The target was an HTH marR-type domain-containing protein from Pseudomonadota.

Target sequence: MRVRDDDLDAVTTIDHDDGDIGEIKDIVGFHIRLAHGACYRHFTETFTELELTQKQVSVMWLVADHPGISQIDLGQRLRMDRATTMTIINRLQARHFLRREKSPTDGRKQALYLTPQGEAMLAEAKLAIREHENWVKSRFTDAEVKTLVELLARIHE

Starting minibinder: REAVIAKYGLTDSEYDYIFDAVFDQLTDGYPFKEAFDANLEIYESLKAIARDFGREYMEPRGISVEAVLAVAEDVWEHYKELVAAQ

All structures and binding outcomes here were computed predictions, and none was measured.

## Mutant 1: Tyr17 to Met, Phe32 to His

The mutant combining Tyr17 to Met with Phe32 to His was predicted to bind less tightly than the starting design, which served as the first reference. In the reference, Tyr17 on helix 2 hydrogen-bonded to target Thr48 and lay against Thr48, Glu51 and Leu52, while the binder's loop residue Phe32 rested on target Asp81. The mutant could not be placed reliably, and neither change could be blamed alone.

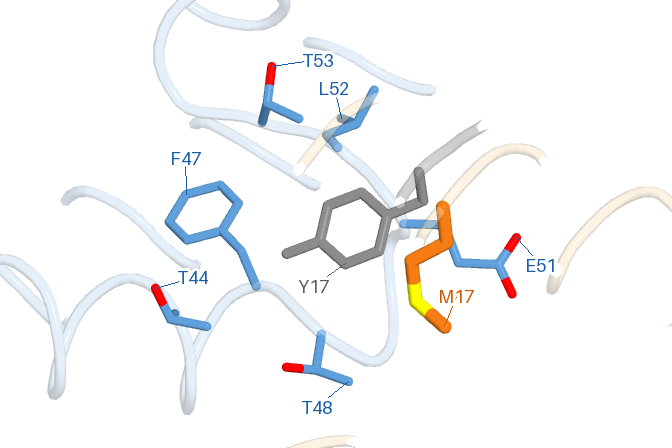
Tyr17 to Met near target Thr48, Glu51 and Leu52, with the old side chain gray, the new one orange and target residues blue. In every panel, a dashed line is a polar contact in that particular model; some don't hold up in repeat predictions, and the text doesn't count them.

## Mutant 2: Glu14 to Leu

With Glu14 changed to Leu, the modelled complex stayed about as strong as before. Either side chain at this helix 2 position only grazed target Glu51, which probably explains why removing the charge mattered so little. The change was not kept.

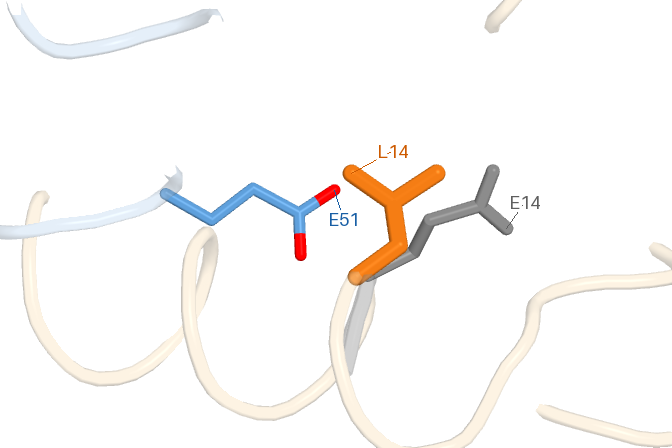
Glu14 to Leu beside target Glu51.

## Mutant 3: Phe32 to Val

For Phe32 to Val, the predicted binding outlook was positive. Where Phe had leaned on target Asp81, Val made a backbone hydrogen bond to it and packed against target Ala83. The smaller side chain may have let the loop settle more comfortably.

Contacts shifted elsewhere too: binder Phe19 met target Arg91, binder Asp20 met target Gln56, binder Asp16 traded packing on Arg91 for a backbone hydrogen bond, and binder Tyr57 left target Glu45. This mutant became the reference.

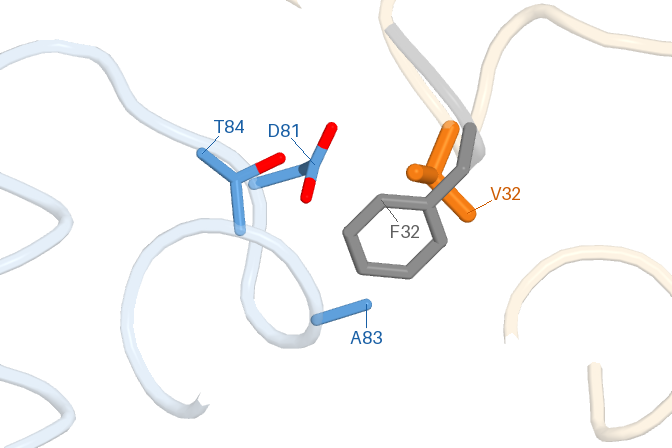
Phe32 to Val near target Asp81, Ala83 and Thr84, with the old binder laid onto the new pose.

## Mutant 4: Tyr17 to Asn, Phe19 to Ser

With Tyr17 to Asn and Phe19 to Ser, the binder was predicted to hold the target far less tightly than the reference did. Both helix 2 rings had provided contact surface, Tyr17 around target Thr48 and Phe19 against target Arg91. With small polar groups in their place, no credible binding arrangement emerged. Lost packing was a plausible cause, though the two effects could not be separated.

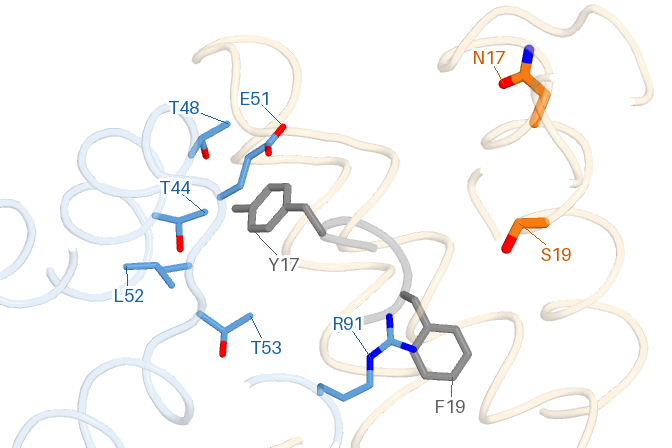
Tyr17 to Asn and Phe19 to Ser, laid onto the earlier pose, near target Thr48, Glu51, Leu52 and Arg91.

## Mutant 5: Phe19 to Asp, Arg61 to Gln

Owing to Phe19 to Asp and Arg61 to Gln together, the predicted complex weakened greatly. Arg61, on helix 3, had formed a salt bridge with target Glu51, touched target Thr48 and hydrogen-bonded to its backbone. The pair removed both that positive charge and the ring facing target Arg91. Either loss could have mattered, and the model was too uncertain to show new contacts.

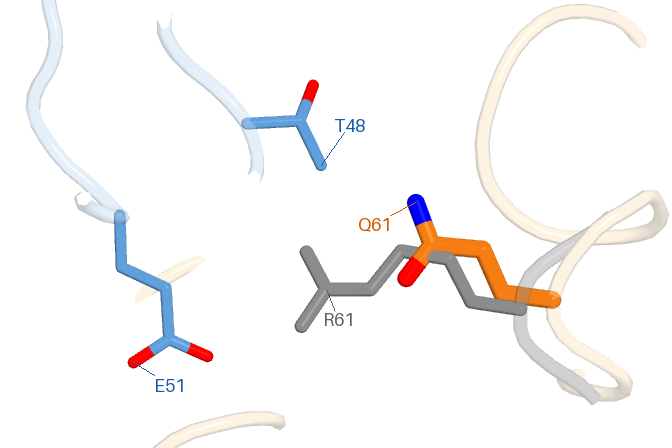
Arg61 to Gln beside target Thr48 and Glu51.

## Mutant 6: Val32 to Ile

The computed outlook for Val32 to Ile was neutral. Ile preserved the backbone hydrogen bond to target Asp81 and the contact with target Ala83, and added packing against Asp81. The loop seemed to accept either beta-branched residue without profiting from the extra carbon, so Val stayed.

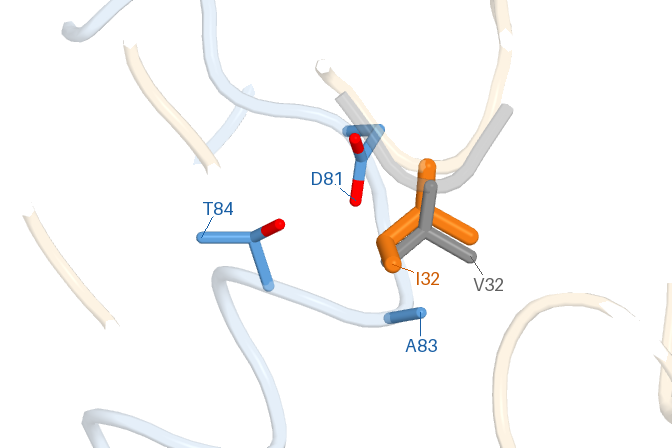
Val32 to Ile near target Asp81, Ala83 and Thr84.

## Mutant 7: Phe19 to Gly

The Phe19 to Gly mutant was predicted to bind far less tightly than the reference. The ring that had covered target Arg91 was gone, and no dependable pose was found. This single change showed that position 19 mattered on its own, although Gly could have both removed packing and destabilized helix 2.

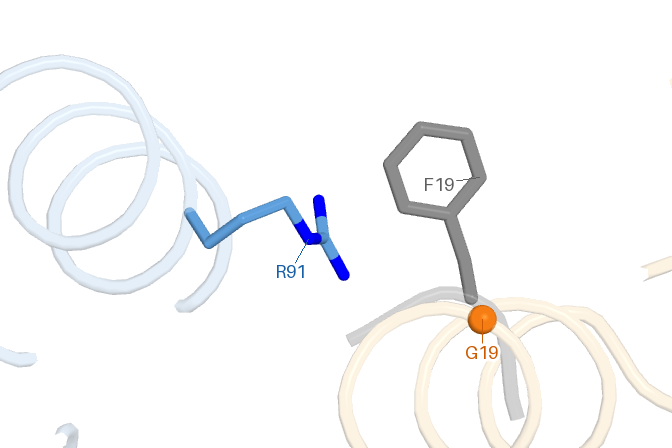
Phe19 to Gly beside target Arg91.

## Mutant 8: Phe19 to Trp

Owing to Phe19 to Trp, the modelled complex strengthened. Trp kept the contact with target Arg91 and also reached target Thr87. Aromatic rings lie well against the long side chain of arginine, and the larger indole probably helped by spanning two neighboring turns of the target helix. This mutant became the reference, carrying Val32 and Trp19.

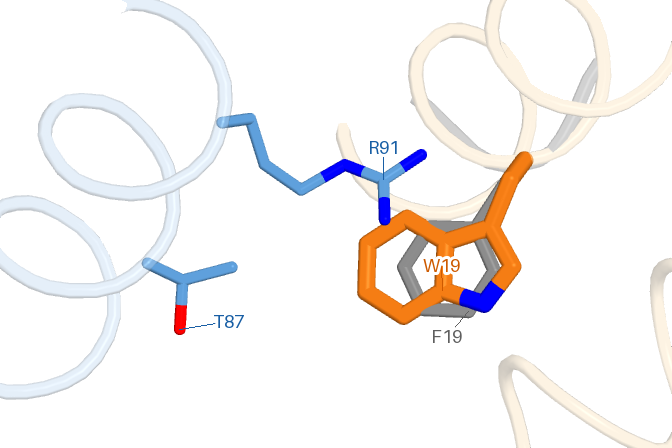
Phe19 to Trp beside target Thr87 and Arg91.

## Mutant 9: Asp24 to Glu, Ala38 to Pro

Asp24 to Glu with Ala38 to Pro had a neutral predicted outlook. Asp24, on helix 2, had nestled against target Thr53 and Lys55, with a hydrogen bond to the first and a salt bridge and backbone-mediated hydrogen bonds to the second. Glu retained the packing and the Thr53 bond and reached target Ile88, but gave up the polar links to Lys55.

Binder Thr27 also lost its hydrogen bond to Lys55, and binder Glu56 left target Arg41. Loop position 38 made no steady contact either way. The new packing may have offset the losses, and neither change was kept.

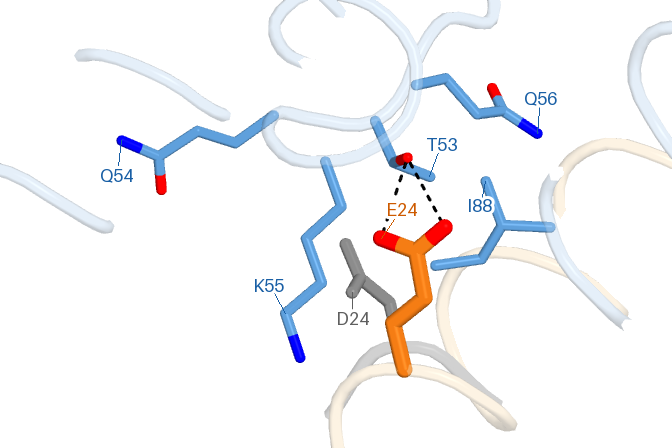
Asp24 to Glu near target Thr53, Lys55 and Ile88.

## Mutant 10: Asp28 to Asn

The complex with the Asp28 to Asn mutant was predicted to be looser than with the reference. On helix 2, a salt bridge to target Lys55 became an ordinary hydrogen bond, and binder Glu56 again left target Arg41. Since Asn is close to Asp in size, the missing charge was the likeliest explanation.

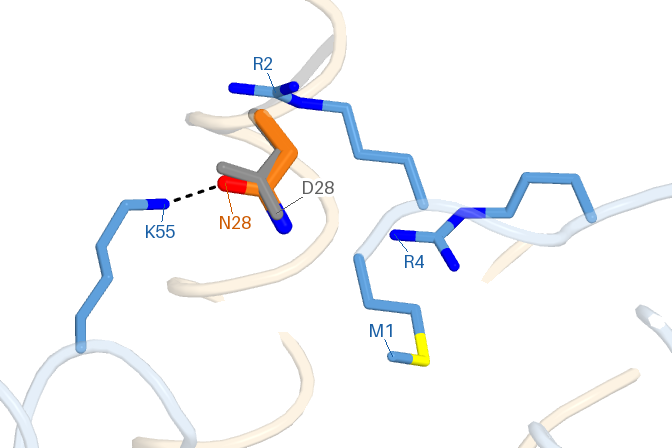
Asp28 to Asn near target Met1, Arg2, Arg4 and Lys55.

## Mutant 11: Trp19 to Tyr, Tyr57 to Arg

Owing to Trp19 to Tyr and Tyr57 to Arg, the computed complex weakened. Tyr19 still met target Arg91 but fell short of Thr87. On helix 3, Arg57 kept the old contact with target Thr44, touched target Glu45, and added hydrogen bonds to Thr44 and the backbone of target Arg41. The smaller ring at 19 was a reasonable suspect, but Arg57 might also have contributed despite its new bonds.

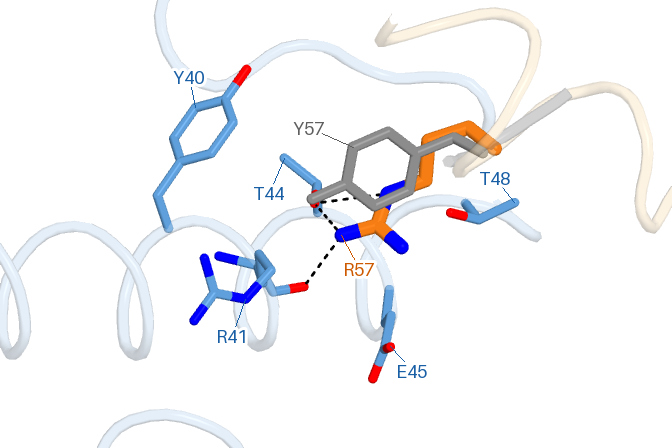
Tyr57 to Arg near target Arg41, Thr44 and Glu45.

## Mutant 12: Lys33 to Ser, Glu56 to Arg

For Lys33 to Ser with Glu56 to Arg, the predicted outlook was positive. In the loop, Ser33 made the same backbone hydrogen bond and packing with target Asp81 as Lys had. On helix 3, Arg56 still lay against target Arg41, now bringing like charges together.

The binder also lost contacts from Tyr17 to target Leu52, Thr27 to target Lys55 and Arg61 to target Thr48. The contacts did not explain the gain, and neither change could be credited alone. Both were carried into the new reference.

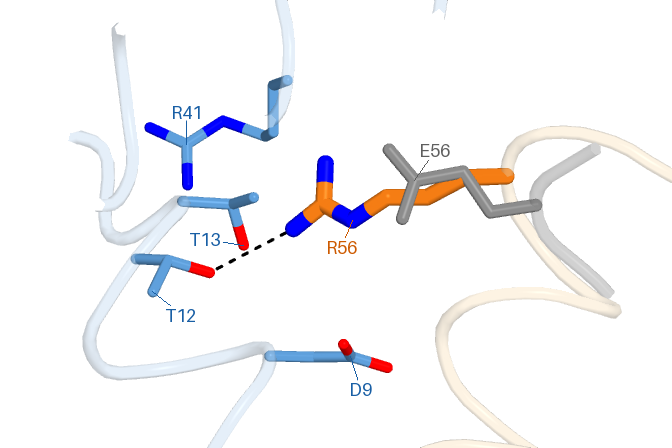
Glu56 to Arg near target Asp9, Thr12, Thr13 and Arg41.

## Mutant 13: Tyr57 to Lys

The Tyr57 to Lys mutant was expected to bind less tightly than the reference. Tyr had covered target Thr44 and Glu45, whereas Lys touched Thr48 instead. Binder Thr27 regained its bond to target Lys55, but binder Asp28 lost its salt bridge there, and binder Gln25 lost its hydrogen bond and packing with target Tyr40. The ring may therefore have helped seat the wider interface.

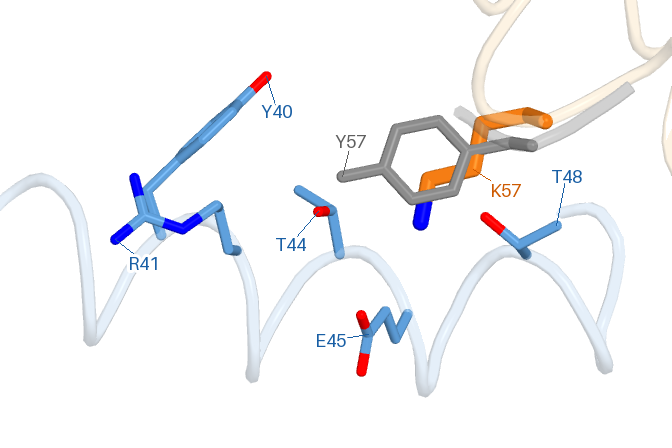
Tyr57 to Lys near target Tyr40, Thr44, Glu45 and Thr48.

## Mutant 14: Asp24 to Leu

Owing to Asp24 to Leu, the modelled complex weakened sharply. Leu fitted against target Thr53, Lys55 and Ile88, and binder Tyr17 regained target Leu52, but every polar bond from position 24 vanished. Glu had been tolerated in mutant 9 with the same packing partners and no salt bridge, so the important difference was probably the Thr53 hydrogen bond, the negative charge, or both.

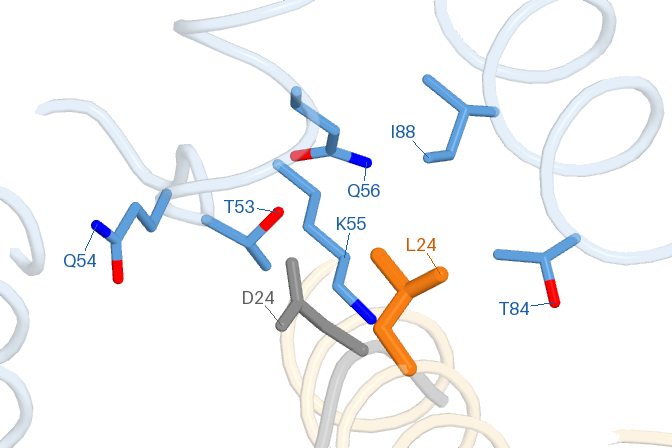
Asp24 to Leu near target Thr53, Lys55 and Ile88.

## Mutant 15: Tyr17 to Arg

The computed binding outlook for Tyr17 to Arg was negative. Arg still lay against target Thr48 and Glu51, but exchanged the Thr48 hydrogen bond for a salt bridge with Glu51. Binder Arg61 lost its own bridge to Glu51, suggesting that the new pairing merely displaced an existing one. Elsewhere, binder Phe23 gained packing with target Ile88, while binder Asp20 lost packing with target Arg91.

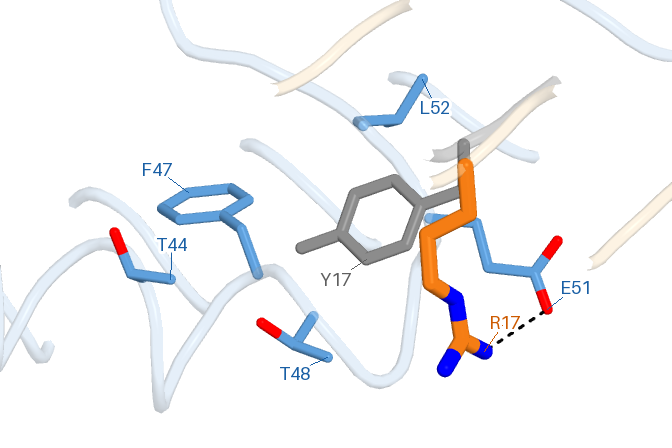
Tyr17 to Arg near target Thr48, Glu51 and Leu52.

## Mutant 16: Arg55 to Glu

The Arg55 to Glu mutant was predicted to bind about as tightly as the reference. Neither residue at this helix 3 position made lasting contact with the target, which probably left room for even a charge reversal. The change was not kept.

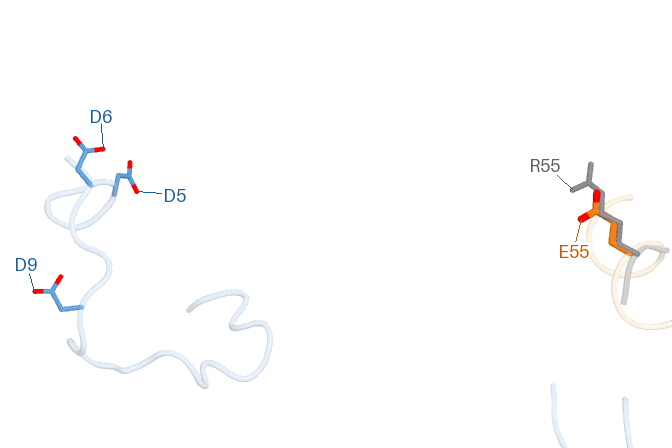
Arg55 to Glu with target Asp5, Asp6 and Asp9.

## The overall best design

Mutant 12 was the best design, with far better predicted binding than the start and a confidently modelled interface. It carried Phe19 to Trp, Phe32 to Val, Lys33 to Ser and Glu56 to Arg.

Final sequence: REAVIAKYGLTDSEYDYIWDAVFDQLTDGYPVSEAFDANLEIYESLKAIARDFGRRYMEPRGISVEAVLAVAEDVWEHYKELVAAQ

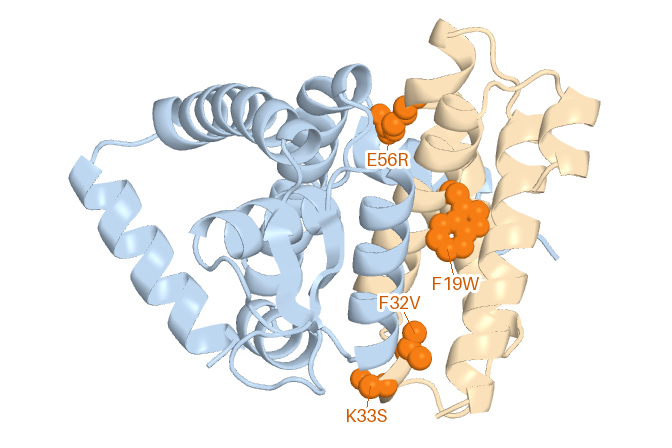
The whole final complex, with the target pale blue, the binder pale orange and side chains that differ from the start as orange spheres.

## What the predictions favored

Binder helix 2 carried much of the interface. The predictions favored a large aromatic at 19, with Trp spanning target Thr87 and Arg91, and Tyr at 17, combining packing with a hydrogen bond to target Thr48. They also favored acidic residues facing target Thr53 and Lys55: Asp or Glu at 24, and Asp at 28. Binder Asp16 and Asp20 formed salt bridges with target Arg91, and Asp20 also with target Arg95, though neither was varied.

In the binder's loop, Val or Ile at 32 suited the target's Asp81 and Ala83 patch better than Phe. On helix 3, the preferred design kept Tyr57 against target Thr44 and Glu45, and Arg61 paired with target Glu51, although Arg61 was never changed alone. Ser33 and Arg56 were supported only as a pair, while positions 14 and 55 each tolerated the one change tried.

The predictions argued against small residues at 19, a hydrophobic replacement at 24, removing the charge at 28, and trading the tyrosines at 17 or 57 for long, positively charged side chains.